# Antibody variants against ketohydroxyglutarate aldolase

The target is ketohydroxyglutarate aldolase from Arthrobacter, possibly a single domain of it.

Target sequence: MNFTVTVQDSHRSEIQDVAERLRARGLEVDRVLEAVGMITGSAPEDRQAELEAVDGVSSVDGEVRFLLPPPDSDIQ

Starting Fv, with heavy (H:) and light (L:) chains each numbered sequentially: VH: EVQLLESGGGLVQPGGSLRLSCAASGFTFRFNRMSWVRQAPGKGLEWVSAIRGRDGKTYYADSVKGRFTISRDNSKNTLYLQMNSLRAEDTAVYYCAKFEDDSGYWGQGTLVTVSS VL: DIQMTQSPSSLSASVGDRVTITCRASQSIRDFLNWYQQKPGKAPKLLIYAASILQSGVPSRFSGSGSGTDFTLTISSLQPEDFATYYCQQSVDLESLTFGQGTKVEIK

The two are predicted to dock like this:
Amino acid sequence: MNFTVTVQDSHRSEIQDVAERLRARGLEVDRVLEAVGMITGSAPEDRQAELEAVDGVSSVDGEVRFLLPPPDSDIQ
Amino acid sequence: EVQLLESGGGLVQPGGSLRLSCAASGFTFRFNRMSWVRQAPGKGLEWVSAIRGRDGKTYYADSVKGRFTISRDNSKNTLYLQMNSLRAEDTAVYYCAKFEDDSGYWGQGTLVTVSS
Amino acid sequence: DIQMTQSPSSLSASVGDRVTITCRASQSIRDFLNWYQQKPGKAPKLLIYAASILQSGVPSRFSGSGSGTDFTLTISSLQPEDFATYYCQQSVDLESLTFGQGTKVEIK
């Protein structure tokens, strides 16, 4: 699942520290956006609460898909 | 505020050595990747080397591999570039840089001239 | 080893012209593409990151587009301060960066 992590304003200049803590909790980091204070990456959906608990994290938002599976999916 | 201040540039003969330094402030130096980028007079930007913050792993462009060594002293917030076996084609302005996905911080650059 | 190729290497244009610069990556870099502006004697300045997002303080006449391997920087109405050299840079691997060779935009 793709997550967008918002970093606390107080930790923006230390965003790589926050990124390292998130990696230790299983986030596969995709982007570190220091200027806007965000980190993007992927992890299992059940990790969201652990990521939210990381020091320097303000919030964690998951990506939601609204598209149906491809026509060759088992659910057809 | 991120600040990067290069020093150690100058005139050196071919085959000589020079050490560049970059003093860093405004961020947690030990966790941040640091890079050297050079620009020969009238030419484009050439990435030279990088060093990871976490484990200190080093990376080099093929043009400098075996001759240049990037290093850091986290206790002094200082990045180094040791340049050995210098050649005329190493003549350039050398920039210390800190790159993120949405930002690039550069020093003022320091000129290295390799000439007889 | 991601190669970045810019086109053209240089161009001459007049104030008010629409200017287009292209950058091609040797493999897909999704939207991990940055554009820099450099004026003589100065360090490069980031204009656009993630292919299309303007950095804070960059005038809206600059725009970026593309994904995968083909990217474009556009200046909709060239201003006197826009005469500079422009570089694309892949941001997939910040520990093995590559820049395009640059595009010099000169006054006609």

All structures and binding outcomes here are computational predictions, and none comes from an assay.

## 1. L:D31W

Against the running best, initially the starting design, the L:D31W variant's predicted binding is far worse. In CDR-L1, L:D31 forms a salt bridge and a backbone hydrogen bond with target R31. Tryptophan adds bulk and removes the charge that complements this arginine, and the variant cannot be placed reliably on the target.

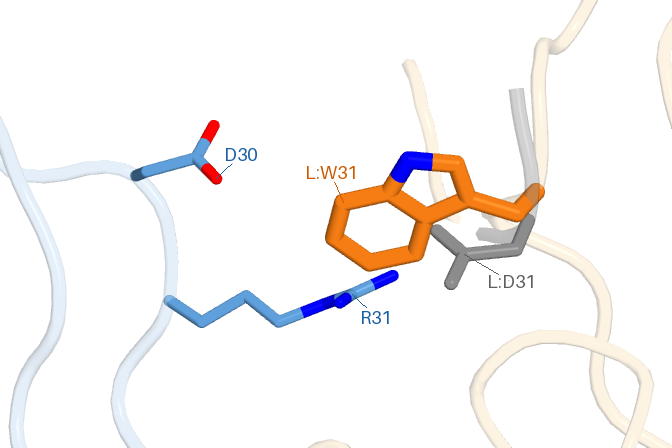
L:D31W laid onto the earlier pose near target D30 and R31, with the old side chain gray, the new one orange and target residues blue. These views use one predicted model apiece and draw its polar contacts as dashes; a bond that most other predictions lack is treated as absent in the text.

## 2. L:F32Y

Judged against the running best, the L:F32Y variant's predicted hold is looser. L:F32, also in CDR-L1, rests against target R31. Tyrosine keeps the ring, so its hydroxyl may be crowded or poorly solvated here, though the new pose is too uncertain to tell.

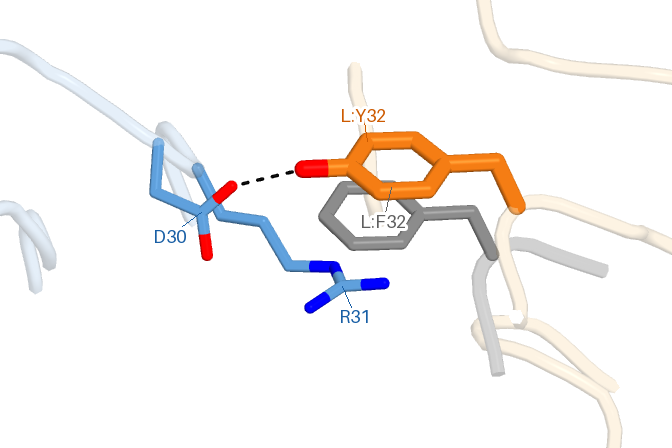
L:F32Y with target D30 and R31.

## 3. L:D31T

Predicted engagement of the target wanes sharply with L:D31T, and no dependable pose emerges. Threonine is small and polar but cannot form the salt bridge to target R31. Bulk alone therefore seems unlikely to explain the tryptophan result.

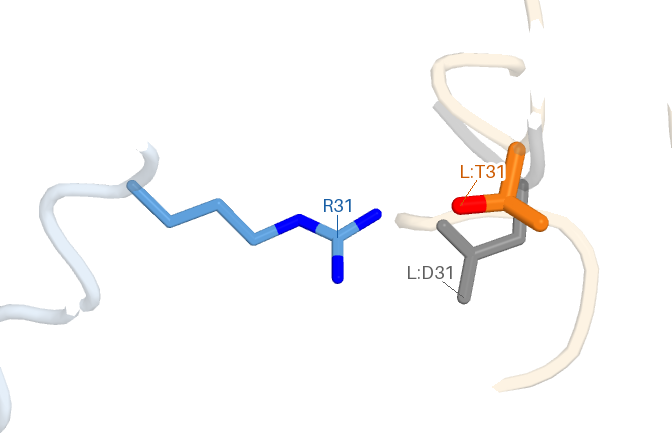
L:D31T laid onto the earlier pose beside target R31.

## 4. H:F27L/H:D102F

The H:F27L/H:D102F variant's computed binding is far worse than that of the running best, and its placement is unresolved. H:F27 in CDR-H1 only grazes target S13. H:D102 in CDR-H3 lies against target L33, E34 and A35 and hydrogen-bonds to the backbone of E34, A35 and V36. Phenylalanine's side chain cannot make those bonds, making it the likelier cause, although the pair does not separate the two mutations.

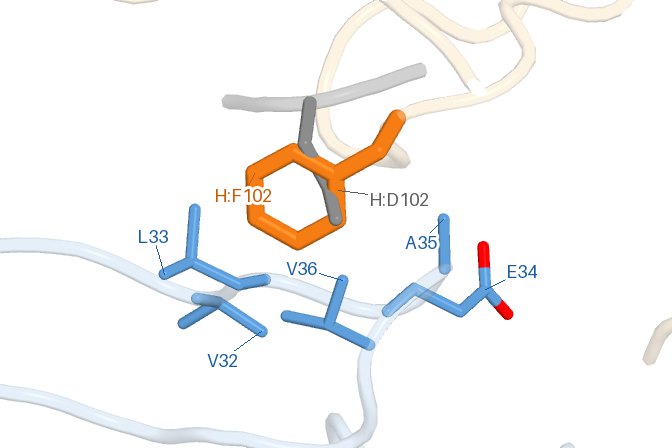
H:D102F laid onto the earlier pose along target V32 to V36.

## 5. H:D101Y/L:Y49L

The H:D101Y/L:Y49L variant has a looser modelled hold than the running best. H:D101 in CDR-H3 contacts target R31 and hydrogen-bonds to the backbone of V32, both through its own backbone and through its side chain. Framework residue L:Y49 just brushes target L33 and V36. A large ring might disturb the pairing with this strand, but the pose is uncertain and either mutation could be responsible.

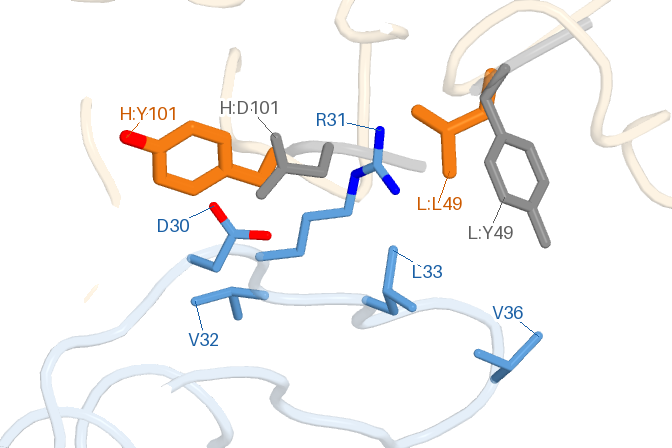
H:D101Y/L:Y49L laid onto the earlier pose with target D30, R31, V32, L33 and V36.

## 6. H:K98I

Computed engagement falls steeply with H:K98I. At the base of CDR-H3, H:K98 forms a salt bridge with target E34, which also lies near the like-charged H:E100. Isoleucine removes the positive partner and may leave that repulsion unbalanced. The variant finds no convincing pose.

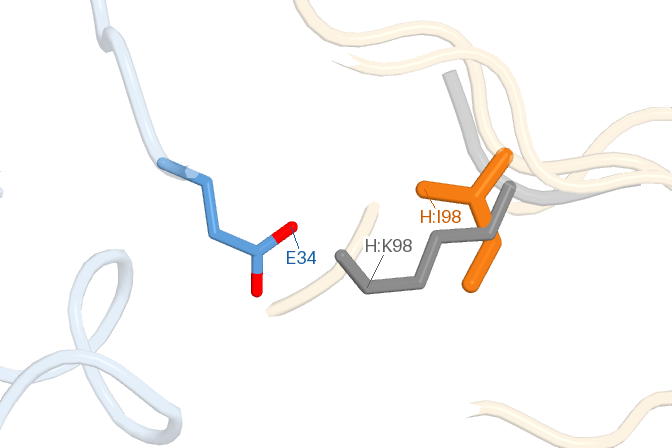
H:K98I laid onto the earlier pose beside target E34.

## 7. L:F32D

Set against the running best, L:F32D is predicted to bind far worse. Aspartate might seem a natural partner for target R31, but no reliable arrangement appears. The arginine already has L:D31, and a second acid probably cannot replace the broad surface of the ring.

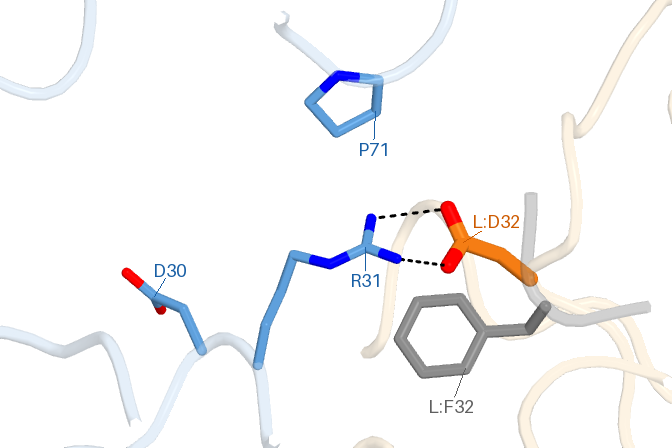
L:F32D with target D30, R31 and P71.

## 8. L:F32Q

The L:F32Q variant's expected hold is much looser than that of the running best, with its pose again in doubt. Glutamine is neutral, so the aspartate result need not reflect charge alone. Tyrosine costs less than either, which suggests that target R31 favors an aromatic face here, ideally without a hydroxyl.

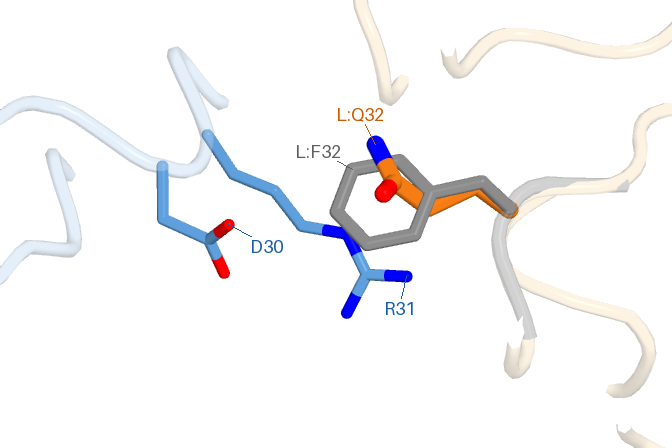
L:F32Q laid onto the earlier pose near target D30 and R31.

## 9. H:D102N

Modelled engagement drops sharply with H:D102N, leaving no trustworthy pose. Asparagine nearly matches aspartate in shape but loses the charge and swaps an acceptor oxygen for a donor group. The backbone NH groups of the target's E34–V36 loop probably favor a full carboxylate, which neither asparagine nor phenylalanine supplies.

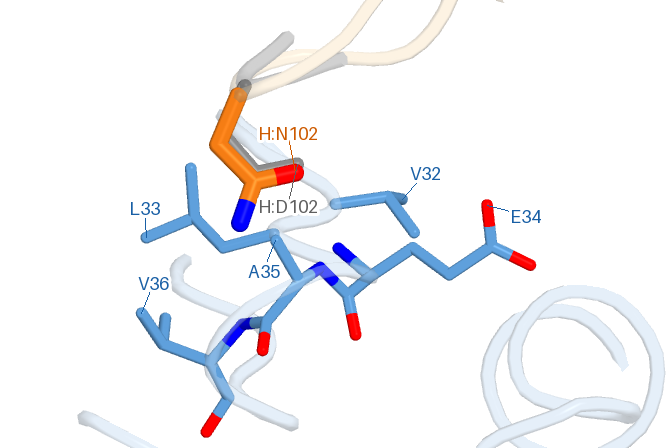
H:D102N laid onto the earlier pose along target V32 to V36.

## 10. H:T28S

Compared with the running best, H:T28S is predicted to bind better. In CDR-H1, threonine simply leans on target D17. Serine hydrogen-bonds to that helix residue, contacts target E14 and makes a backbone-to-backbone bond with target S13. Losing the methyl group plausibly lets the loop settle closer.

Elsewhere, H:E100 gains packing against target Q16 and H:S103 a hydrogen bond to target E34, while L:R30 comes near the like-charged target R31. This variant becomes the running best.

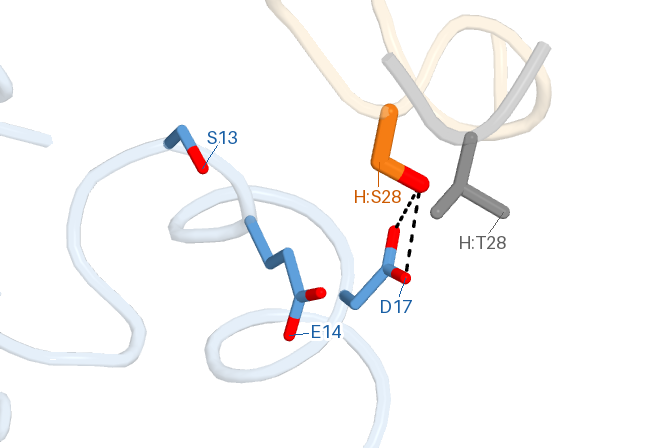
H:T28S with target S13, E14 and D17.

## 11. H:F31L/H:N32Y

Next to the new running best, the H:F31L/H:N32Y variant's predicted hold is looser. In CDR-H1, H:F31 covers Q16, D17 and E20 on the target helix, and H:N32 sits against target Q16. Leucine may cover less surface, or tyrosine may crowd the helix. The pose is unreliable and neither mutation is tested alone.

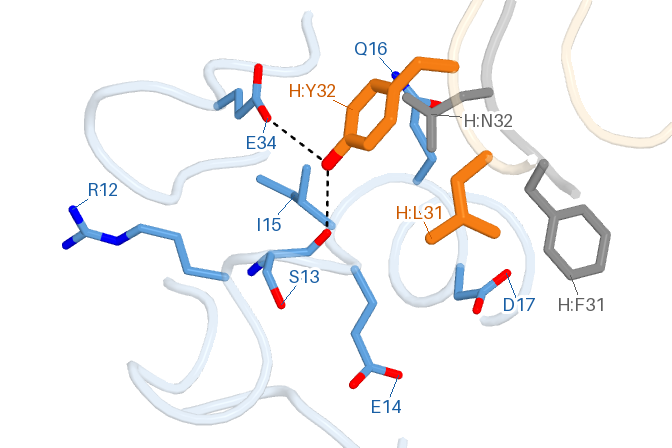
H:F31L/H:N32Y with target R12 to D17 and E34.

## 12. L:D31E

Predicted engagement weakens greatly with L:D31E, and the binding mode becomes uncertain. Glutamate keeps the charge that pairs with target R31 but extends it by one methylene. Taken with tryptophan and threonine, this suggests that the salt bridge needs both a negative charge and aspartate's short reach.

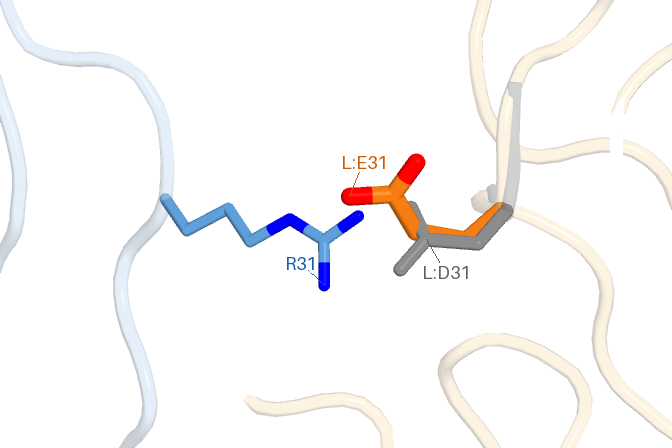
L:D31E laid onto the earlier pose beside target R31.

## 13. L:I53Y

The L:I53Y variant's computed binding is better than that of the running best. Neither isoleucine nor tyrosine at this CDR-L2 position touches the target consistently in this comparison, so the contacts do not explain the gain. The running best now carries H:T28S/L:I53Y.

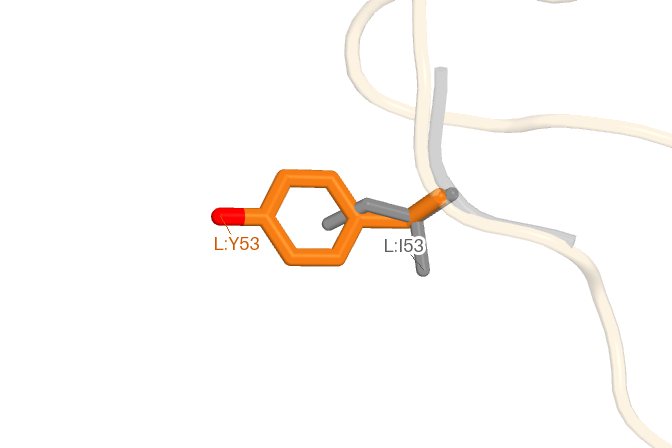
L:I53Y, with no target residue close enough to be drawn.

## 14. L:Q55L/L:L94K

Judged against the running best, the L:Q55L/L:L94K variant's predicted hold is far firmer. In CDR-L2, L:Q55 skims target A35, whereas leucine keeps no regular contact. In CDR-L3, L:L94 has no lasting partner, but lysine hydrogen-bonds to the backbone of target D30. A long side chain with a donor at its tip suits a backbone carbonyl. That bond may contribute, though the gain belongs to the pair, and both mutations join the running best.

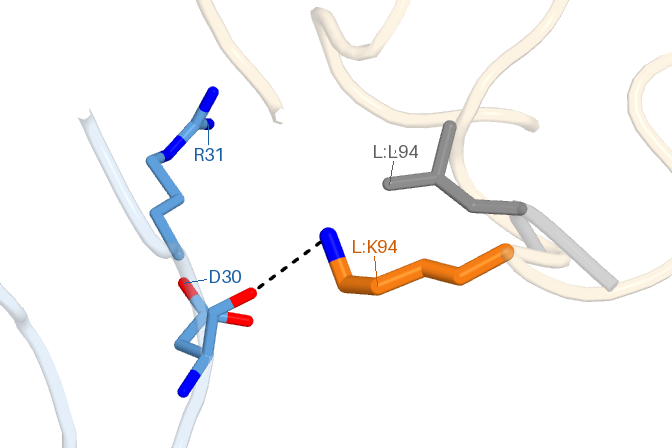
L:L94K with target D30 and R31, the old binder laid onto the new pose.

## 15. L:V92Y

Modelled engagement stays about the same with L:V92Y. Neither side chain at this CDR-L3 position makes sustained contact with the target, so the ring appears to be tolerated without adding anything. The running best keeps its valine.

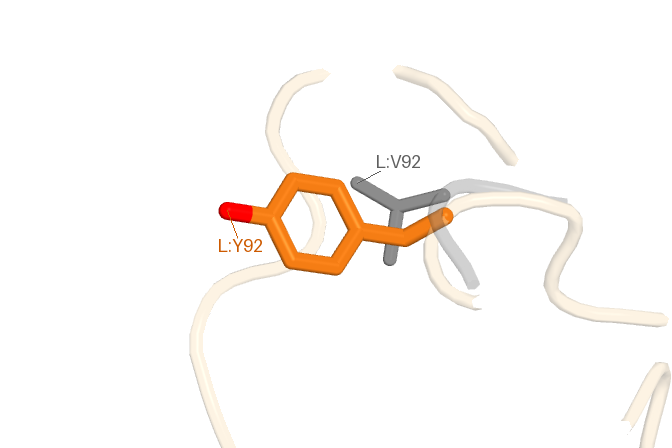
L:V92Y, with no target residue near enough to be drawn.

## 16. H:D101F

Against the running best, H:D101F is predicted to bind far worse and has no well-defined pose. Phenylalanine gives up the side-chain bond to the backbone of target V32, and its bulk may also disrupt the backbone pairing. This fits the loss with tyrosine, although that loss was smaller and arose in an earlier design alongside a second mutation.

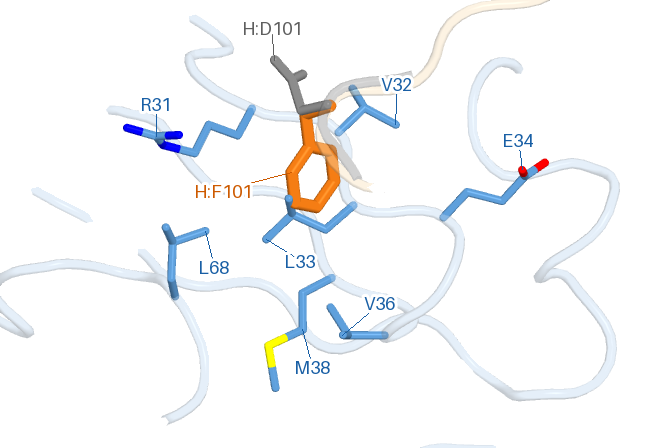
H:D101F laid onto the earlier pose with target R31 to E34, V36, M38 and L68.

## The overall best design

The best design carries H:T28S/L:I53Y/L:Q55L/L:L94K and is predicted to bind far better than the start, with a confidently modelled interface. In this complex, L:Y53 does reach the target, lying against L68 and P69, and L:S56 contacts target Q76.

Final sequence: VH: EVQLLESGGGLVQPGGSLRLSCAASGFSFRFNRMSWVRQAPGKGLEWVSAIRGRDGKTYYADSVKGRFTISRDNSKNTLYLQMNSLRAEDTAVYYCAKFEDDSGYWGQGTLVTVSS VL: DIQMTQSPSSLSASVGDRVTITCRASQSIRDFLNWYQQKPGKAPKLLIYAASYLLSGVPSRFSGSGSGTDFTLTISSLQPEDFATYYCQQSVDKESLTFGQGTKVEIK

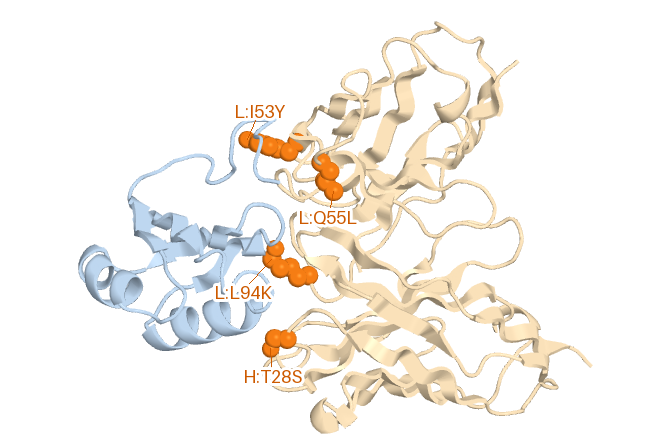
The final complex, with the target pale blue, the binder pale orange and side chains that differ from the start as orange spheres.

## What this target wants

The predictions favor a polar CDR-H3 fitted to the target's R31–V36 stretch: aspartates at H:101 and H:102 to bond with its backbone, and lysine at H:98 to pair with E34. Target R31 is best served by aspartate at L:31 and phenylalanine at L:32. Beside the target helix, they favor a small hydroxyl side chain at H:28, with H:F31 and H:N32 retained.

Toward the edges, the predictions favor tyrosine at L:53 and the L:L55/L:K94 pair, whose lysine reaches the backbone of target D30. They argue against replacing the key charged residues with hydrophobic ones or trading the L:F32 ring for a polar side chain. Even conservative swaps such as L:D31E and H:D102N are best avoided, probably because these sites depend on both charge and geometry.